The target was kinesin heavy chain from Solanoideae, possibly a single domain of the protein.

Target sequence: MQKELDNLKDILTFEKQNLEMAIYDCDKFSSLCNEKDAELKAALTEKRSLELRIPKLSSQGSKKTIPKELVDANNQVFEKIHEELKARSIFRTAEETKKRLLSEKSSLEEKIVELEKKSSESTAFFHQ

Starting minibinder sequence: NKKKKKKKEQEELFKEFVELLKEQEKEFFELAEEIEKKEDELRKKFLKSPPPSDPPESLEKLQEKIEKLNDESGEEFFEKIEKEQQEQIKKMEE

Modelled complex:
């Protein structure tokens, strides 16, 4: 019983360290998501600006140049959507990892409490 | 008048190009939502599994599946939209 209890406490210590890493990852990837969202909004703003100006620009200049600028802005929007999707995916995985580790930590803590209670009850019985 | 009619035709082709890009943008936002739903389903399956006795091999496999889904979906979409854009650009250059 004491050896099992010591082993569970060692496992709990390891799980707490993993949980600290998962918490750090969640914060890190949350910040990354915010960064990618801001980049996407900026790319959308640029694309919208070009969409409003295209008829005017085509009457003044080269038609090849005008479509290329809009294509490039459109590709930037798609690239930023994809980058935000990847950042959100990594963040959600870190969140699920943290959630699982919290559950595992709670389960270990409950088992340790139960074993400590049983050990105390056994000791009390021998002293009656 | 040929010149006026040609200019009006070019203006319509530019409008069609802008509408194509707007539709492609909408399609990618919809694709992103579909991808996120599939990823959430994969994560739900992971949460329902008993915790592995060996850490984090099943988590690594989950992350690999998610990354593969993202990369493959993105590559397919980009190939499609590039083809559609080039077709419309060719119309505008004729």
């Amino acid at each position: 019983m004491q050896k099992e209890l010591d082993n569970l406490k060692d496992i709990l210590t390891f799980e707490k360290q993993n949980l600290e890493m998962a918490i750090y990852d969640c914060d890190k990837f949350s910040s990354l998501c915010n960064e990618k969202d801001a980049e996407l909004k900026a790319a959308l703003t640029e694309k919208r600006s070009l969409e409003l100006r295209i008829p005017k620009l085509s009457s003044q200049g080269s038609k090849k140049t005008i479509p290329k600028e809009l294509v490039d802005a459109n590709n930037q929007v798609f690239e930023k959507i994809h980058e935000e999707l990847k950042a959100r995916s990594i963040f959600r995985t870190a969140e699920e990892t943290k959630k699982r580790l919290l559950s595992e930590k709670s389960s270990l803590e409950e088992k340790i409490v139960e074993l400590e209670k049983k050990s105390s009850e056994s000791t009390a019985f021998f002293h009656q | 008048n040929k010149k006026k009619k040609k200019k009006k035709e070019q203006e319509e082709l530019f409008k069609e190009f802008v509408e194509l890009l707007k539709e492609q943008e909408k399609e990618f936002f919809e694709l992103a939502e579909e991808i996120e739903k599939k990823e959430d389903e994969l994560r739900k399956k992971f949460l329902k599994s008993p915790p592995p006795s060996d850490p984090p091999e099943s988590l690594e496999k989950l992350q690999e599946k998610i990354e593969k889904l993202n990369d493959e979906s993105g590559e397919e979409f980009f190939e499609k939209i590039e083809k559609e854009q080039q077709e419309q650009i060719k119309k505008m250059e004729e």

All structures and changes in binding described here came from prediction, and none was measured.

The first design carried E25D and F77Y, and predicted affinity fell sharply. Glu25, in the binder's first helix, had formed salt bridges with target Lys47 and Arg48. The shorter Asp25 kept Lys47 and touched target Phe78, but no longer reached Arg48. In the second helix, Phe77 had rested against target Phe78, whereas Tyr77 found no steady partner. Either loss could have mattered, and the starting binder remained the template.

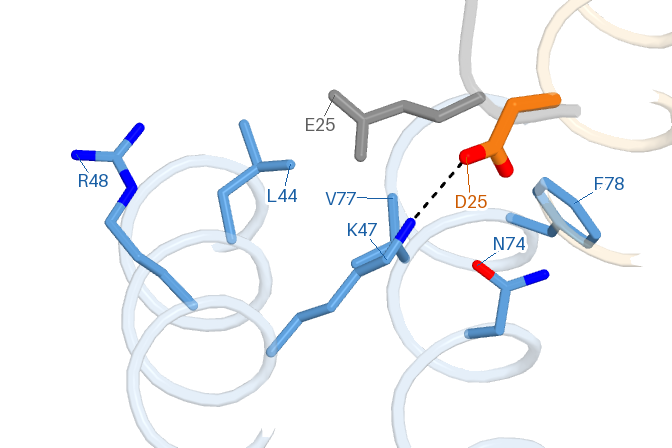
E25D near target Lys47, Arg48 and Phe78, with the old side chain gray, the new one orange and target residues blue. The close-ups each come from a single predicted structure, whose polar contacts are dashed; only those that persist from model to model count as bonds in the text.

F17M with R43D was predicted to diminish binding severely. Binder Phe17 had lain against target Pro67, Leu70 and Val71, while Arg43 had hydrogen-bonded to target Ser89 and Thr93. The variant could not be placed reliably, so its contacts were unknown. An acid at position 43 may have been unwelcome near target Glu96.

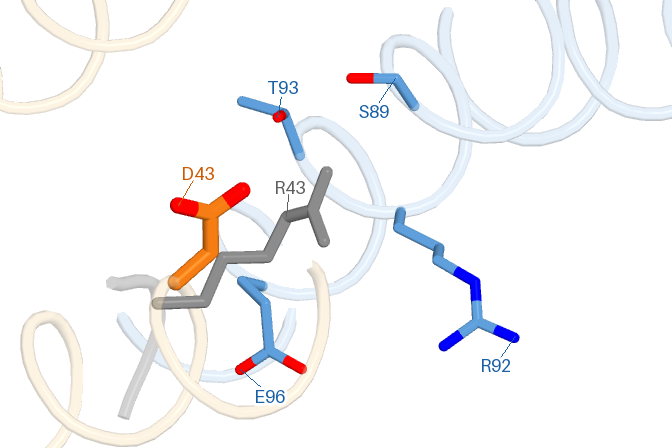
R43D overlaid on the template's pose, with target Ser89, Arg92, Thr93 and Glu96.

For Q10F and R43V, the predicted effect was strongly negative. Gln10 had only grazed target Lys63, and Phe10 settled against it. Val43 touched target Thr93 but could not supply the arginine's hydrogen bonds. The binder also shifted, and its Glu25 lost the salt bridges to target Lys47 and Arg48, so the cost may have arisen well away from either mutation.

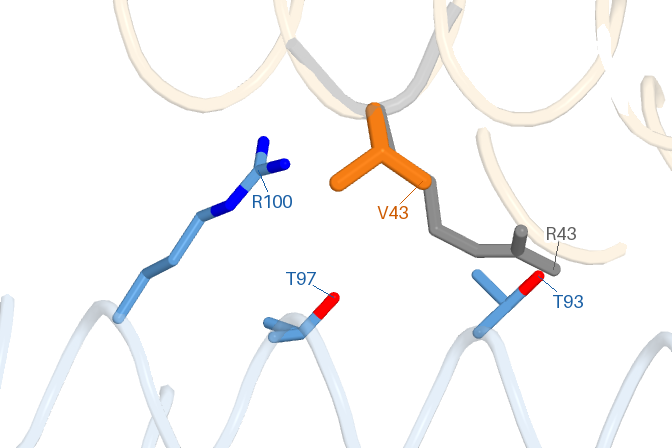
R43V near target Thr93, Thr97 and Arg100, with the old binder overlaid on the new pose.

The pair E36K and S58Q was expected to reduce affinity. Binder Glu36 had leaned on target Leu85 and formed a salt bridge with Arg88, whereas Lys36 merely brushed Arg92. Neither serine nor glutamine at position 58 made steady contact, so the likelier cause was a positive charge placed among the target's arginines.

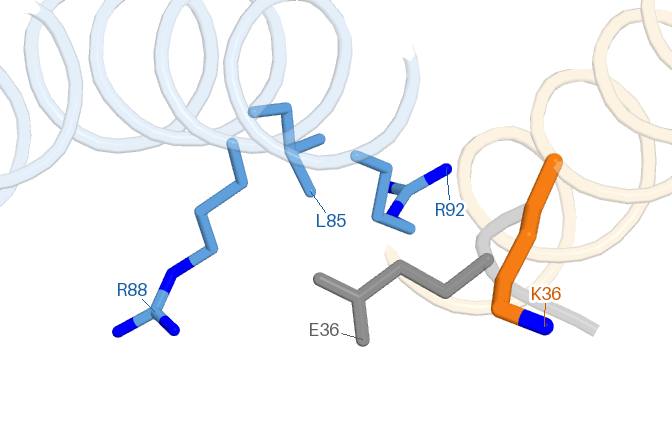
E36K with target Leu85, Arg88 and Arg92.

S49E and M92V left predicted affinity about the same. Ser49, in the binder's loop, had scarcely reached target Arg100, and Glu49 had no lasting contact. Near the binder's C-terminus, Val92 met target Ile66 where Met92 had skimmed Pro67. Both positions seemed peripheral, and neither mutation was kept.

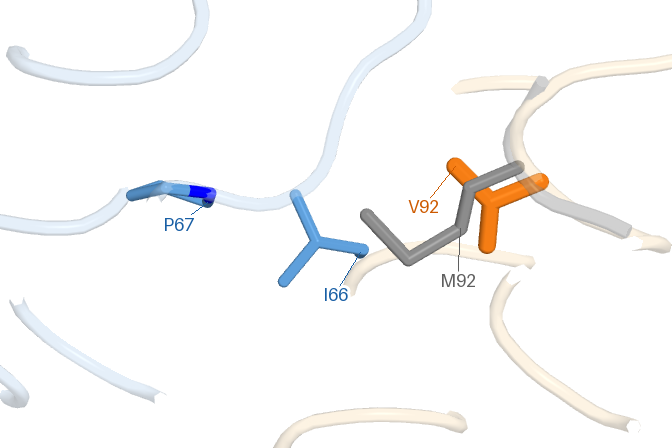
M92V with target Ile66 and Pro67.

With R43E and L47K, predicted affinity was far lower. The mutations replaced Arg43, with its hydrogen bonds to target Ser89 and Thr93, and Leu47, which had lain along target Glu96 and Arg100. No dependable binding arrangement emerged. Repulsion between Glu43 and target Glu96, or between Lys47 and target Arg100, was a plausible but unconfirmed cause.

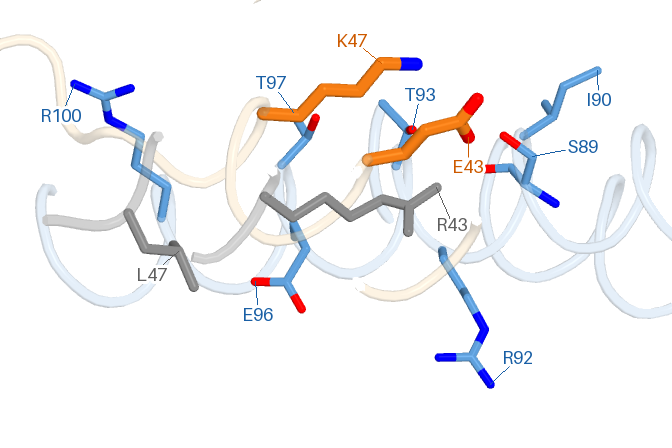
R43E and L47K overlaid on the template's pose, with target Ser89, Arg92, Thr93, Glu96 and Arg100.

Combining E39P with G74R was predicted to diminish binding. Arg74 lay against target His82 and hydrogen-bonded to it, where glycine had hardly made contact. Pro39, however, gave up the glutamate's hydrogen bond to target Ser89, and nearby binder Phe28 and Ile35 lost contact with target His82 and Leu85, respectively. Proline lacks the backbone NH that a helix needs, so it may have distorted this stretch.

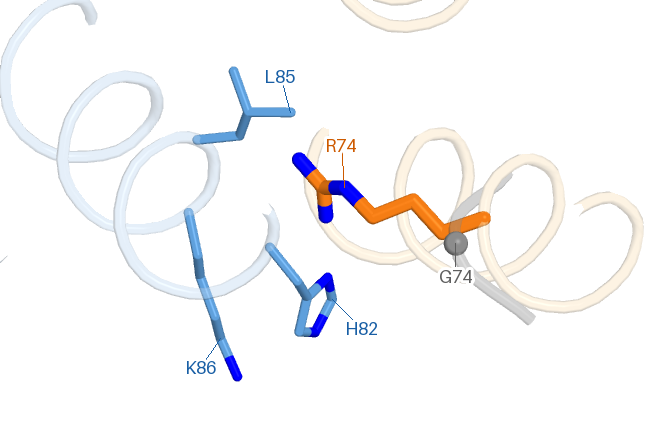
G74R with target His82, Leu85 and Lys86.

E25K and G74D together had a large negative predicted effect. The modelled complex was too uncertain to read contacts from. Lys25 would have put a positive charge where glutamate had paired with target Lys47 and Arg48, making repulsion a reasonable guess. Asp74 replaced a glycine at the edge of target His82, and its share could not be separated.

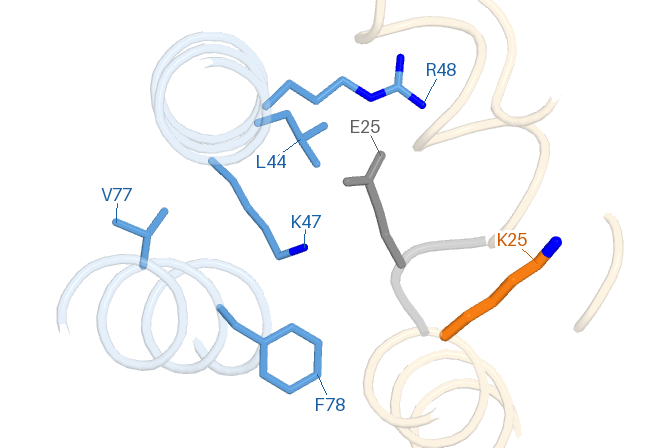
E25K with target Leu44, Lys47 and Arg48.

The design with F14L and F28M was predicted to boost binding. Phe14 had contacted target Ile54 and Pro67, while Leu14 turned to Ile66. Met28 kept the phenylalanine's contacts with target Phe78 and Ile81 and exchanged His82 for Asn74. Elsewhere, binder Gln24 gained a hydrogen bond to target Asn74, Phe29 reached target Leu44, and Gln85 reached target Val71. Slimmer, more flexible hydrophobic side chains may have let the helices seat better, though neither mutation could be credited alone. This design became the template.

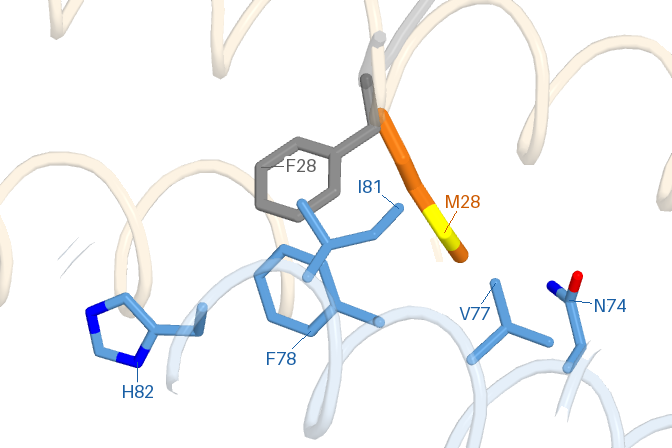
F28M with target Asn74, Val77, Phe78, Ile81 and His82.

On that template, F17L and E23K made little difference to predicted affinity. Leu17 retained target Pro67 but lost the ring's contacts with Leu70 and Val71, and position 23 stayed clear of the target. New contacts elsewhere, including a salt bridge from binder Glu36 to target Arg92, may have compensated. The template was unchanged.

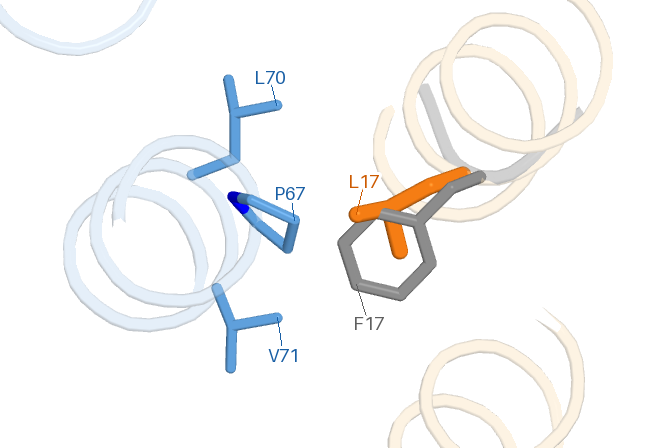
F17L with target Pro67, Leu70 and Val71.

L14I with Q85Y was expected to reduce affinity greatly. Binder Leu14 had sat against target Ile66, and Gln85 against target Val71. The variant had no trustworthy placement, so contacts could not explain the result. A bulky tyrosine might have crowded the surface around target Val71, or the branching of isoleucine might have fitted poorly.

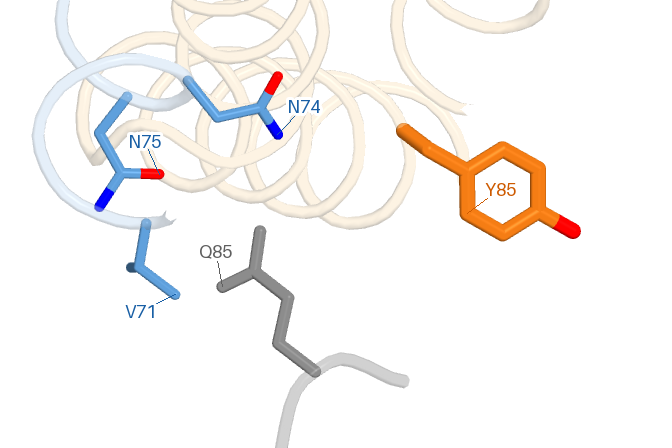
Q85Y overlaid on the template's pose, with target Val71, Asn74 and Asn75.

Predicted affinity held roughly level with R43L and Q63N, which were not retained. Leu43 replaced the arginine's hydrogen bonds with nonpolar contact against target Thr93 and Glu96, and removed a positive charge from beside target Arg92. Asn63 kept the glutamine's hydrogen bond to target Thr93 but lost Ser89 and Ile90. Binder Glu36 gained a salt bridge to target Arg92, and Glu39 a hydrogen bond to target Ser89, perhaps balancing the losses. Arginine was evidently not essential at position 43 on this template.

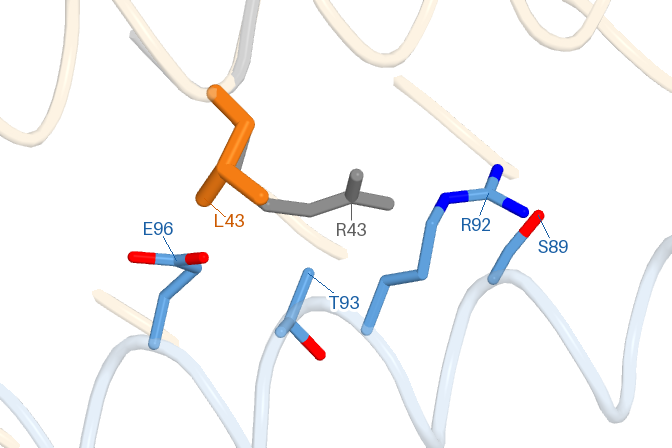
R43L with target Ser89, Arg92, Thr93 and Glu96.

Pairing L14I with F78Q had essentially no predicted effect, and the template stood. Ile14 contacted target Ile66 as leucine had, and binder Gln78 lay against target Phe78 as its phenylalanine had. Since isoleucine was tolerated here, Q85Y became the likelier cause of the earlier fall with L14I.

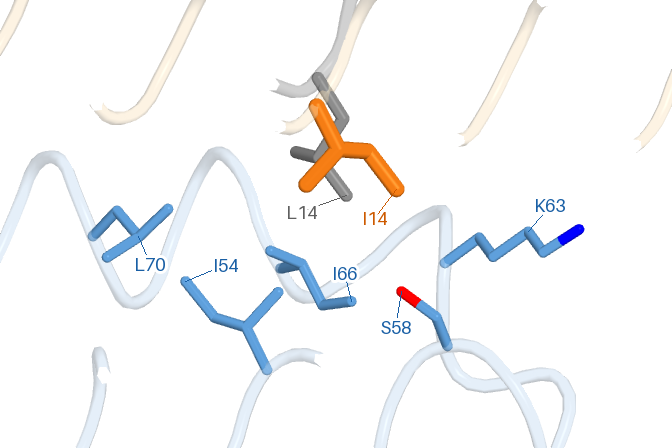
L14I with target Ile54, Ile66 and Leu70.

With L21S and R43Y, predicted affinity was about unchanged. Ser21 kept the leucine's backbone hydrogen bond to target Lys47 and its contact with Leu70, adding a side-chain hydrogen bond to Lys47 but losing Asn74. Tyr43 stretched along target Arg92 and Glu96 and hydrogen-bonded to Thr93, apparently covering much of the arginine's role. Neither mutation was carried forward.

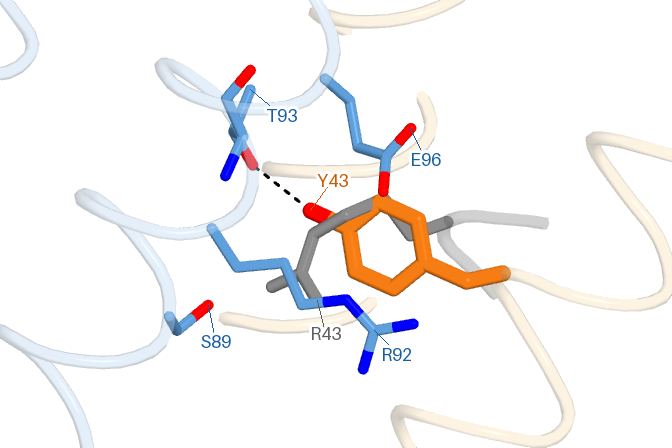
R43Y with target Ser89, Arg92, Thr93 and Glu96.

The predicted effect of K22A and R43L was neutral, leaving the template in place. Binder Lys22 had only lightly touched target Lys47 and Glu51, so alanine had little to lose. Leu43 contacted only target Glu96. Relief of the repulsion from target Arg92 may again have offset the missing hydrogen bonds.

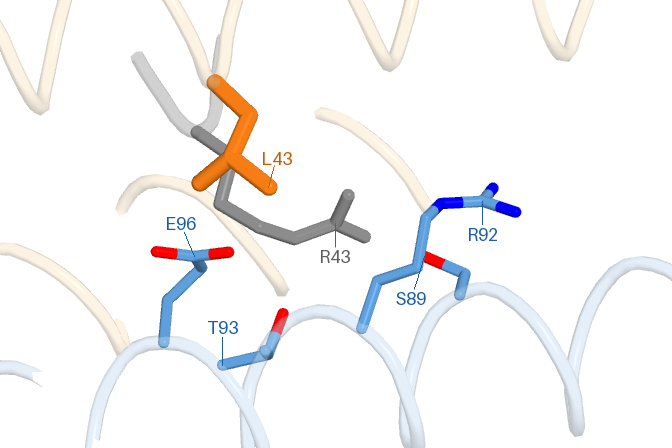
R43L with target Ser89, Arg92, Thr93 and Glu96.

Predicted affinity rose with L21T and N70I. Thr21 preserved the leucine's backbone hydrogen bond to target Lys47 and, unlike serine, its contacts with both Leu70 and Asn74. In the second helix, Asn70 had touched target Leu85, and Ile70 extended this to Lys86, whose long carbon chain offers a nonpolar surface. Binder Val18, Lys22 and Met28 also gained contacts with target Leu70, Glu51 and Val77, respectively. A closer fit around the smaller threonine and better burial by isoleucine could each have contributed. Both mutations entered the template.

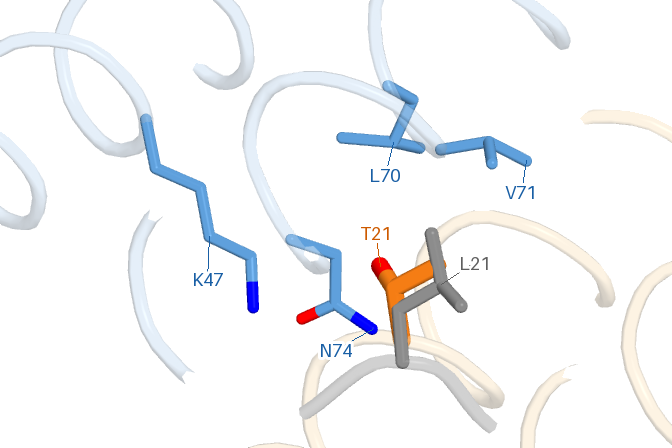
L21T with target Lys47, Leu70, Val71 and Asn74.

E39Q and D40E produced no clear change in predicted affinity and were not kept. Binder Glu39 and Asp40 had each formed a salt bridge with target Arg92. Gln39 retained only the contact with target Ser89, and Glu40 had no steady partner. These exposed charge pairs seemed to contribute little, perhaps because water competes for them.

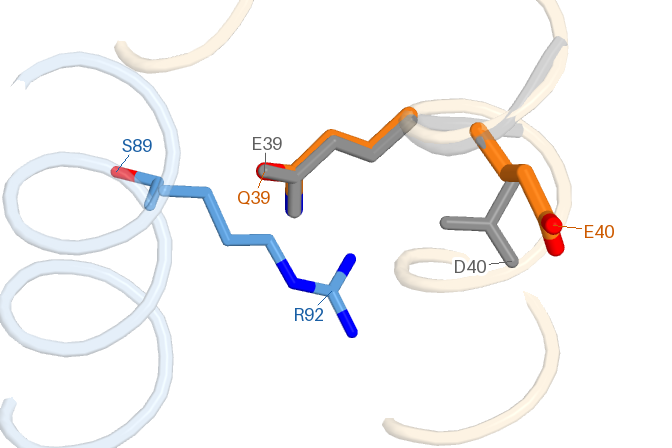
E39Q and D40E with target Ser89 and Arg92.

The best design overall carried F14L, L21T, F28M and N70I. Its predicted affinity was far higher than that of the starting binder, and its interface was modelled with confidence.

Final sequence: NKKKKKKKEQEELLKEFVELTKEQEKEMFELAEEIEKKEDELRKKFLKSPPPSDPPESLEKLQEKIEKLIDESGEEFFEKIEKEQQEQIKKMEE

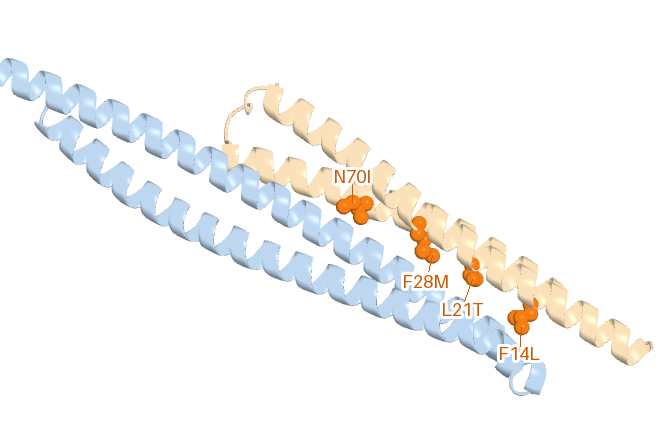
The final complex, with the target pale blue, the binder pale orange and side chains that differ from the start as orange spheres.

The predictions favored a binder that covered the target's long hydrophobic stripe with moderately sized side chains. Binder Leu14, Phe17 and Val18 covered the patch formed by target Ile54, Ile66, Pro67, Leu70 and Val71, with isoleucine tolerated at 14 and leucine at 17. Thr21 fitted against target Leu70 and Asn74. Met28, Phe29 and Phe77 enclosed the region around target Phe78 and Ile81, and Ile70 covered target Leu85 and Lys86. The gains came in pairs, so the evidence supported Leu14 with Met28 and Thr21 with Ile70.

Along the edges, the predictions favored glutamate at binder position 25, facing target Lys47 and Arg48, and at 36, facing target Arg88. The salt bridges to target Arg92 appeared dispensable. Position 43 accepted arginine, leucine or tyrosine, each able to reach target Glu96. The changes to avoid, each seen only alongside another mutation, were lysine at binder positions 25 or 36, aspartate at 25, an acid or valine at 43, proline at 39 and tyrosine at 85.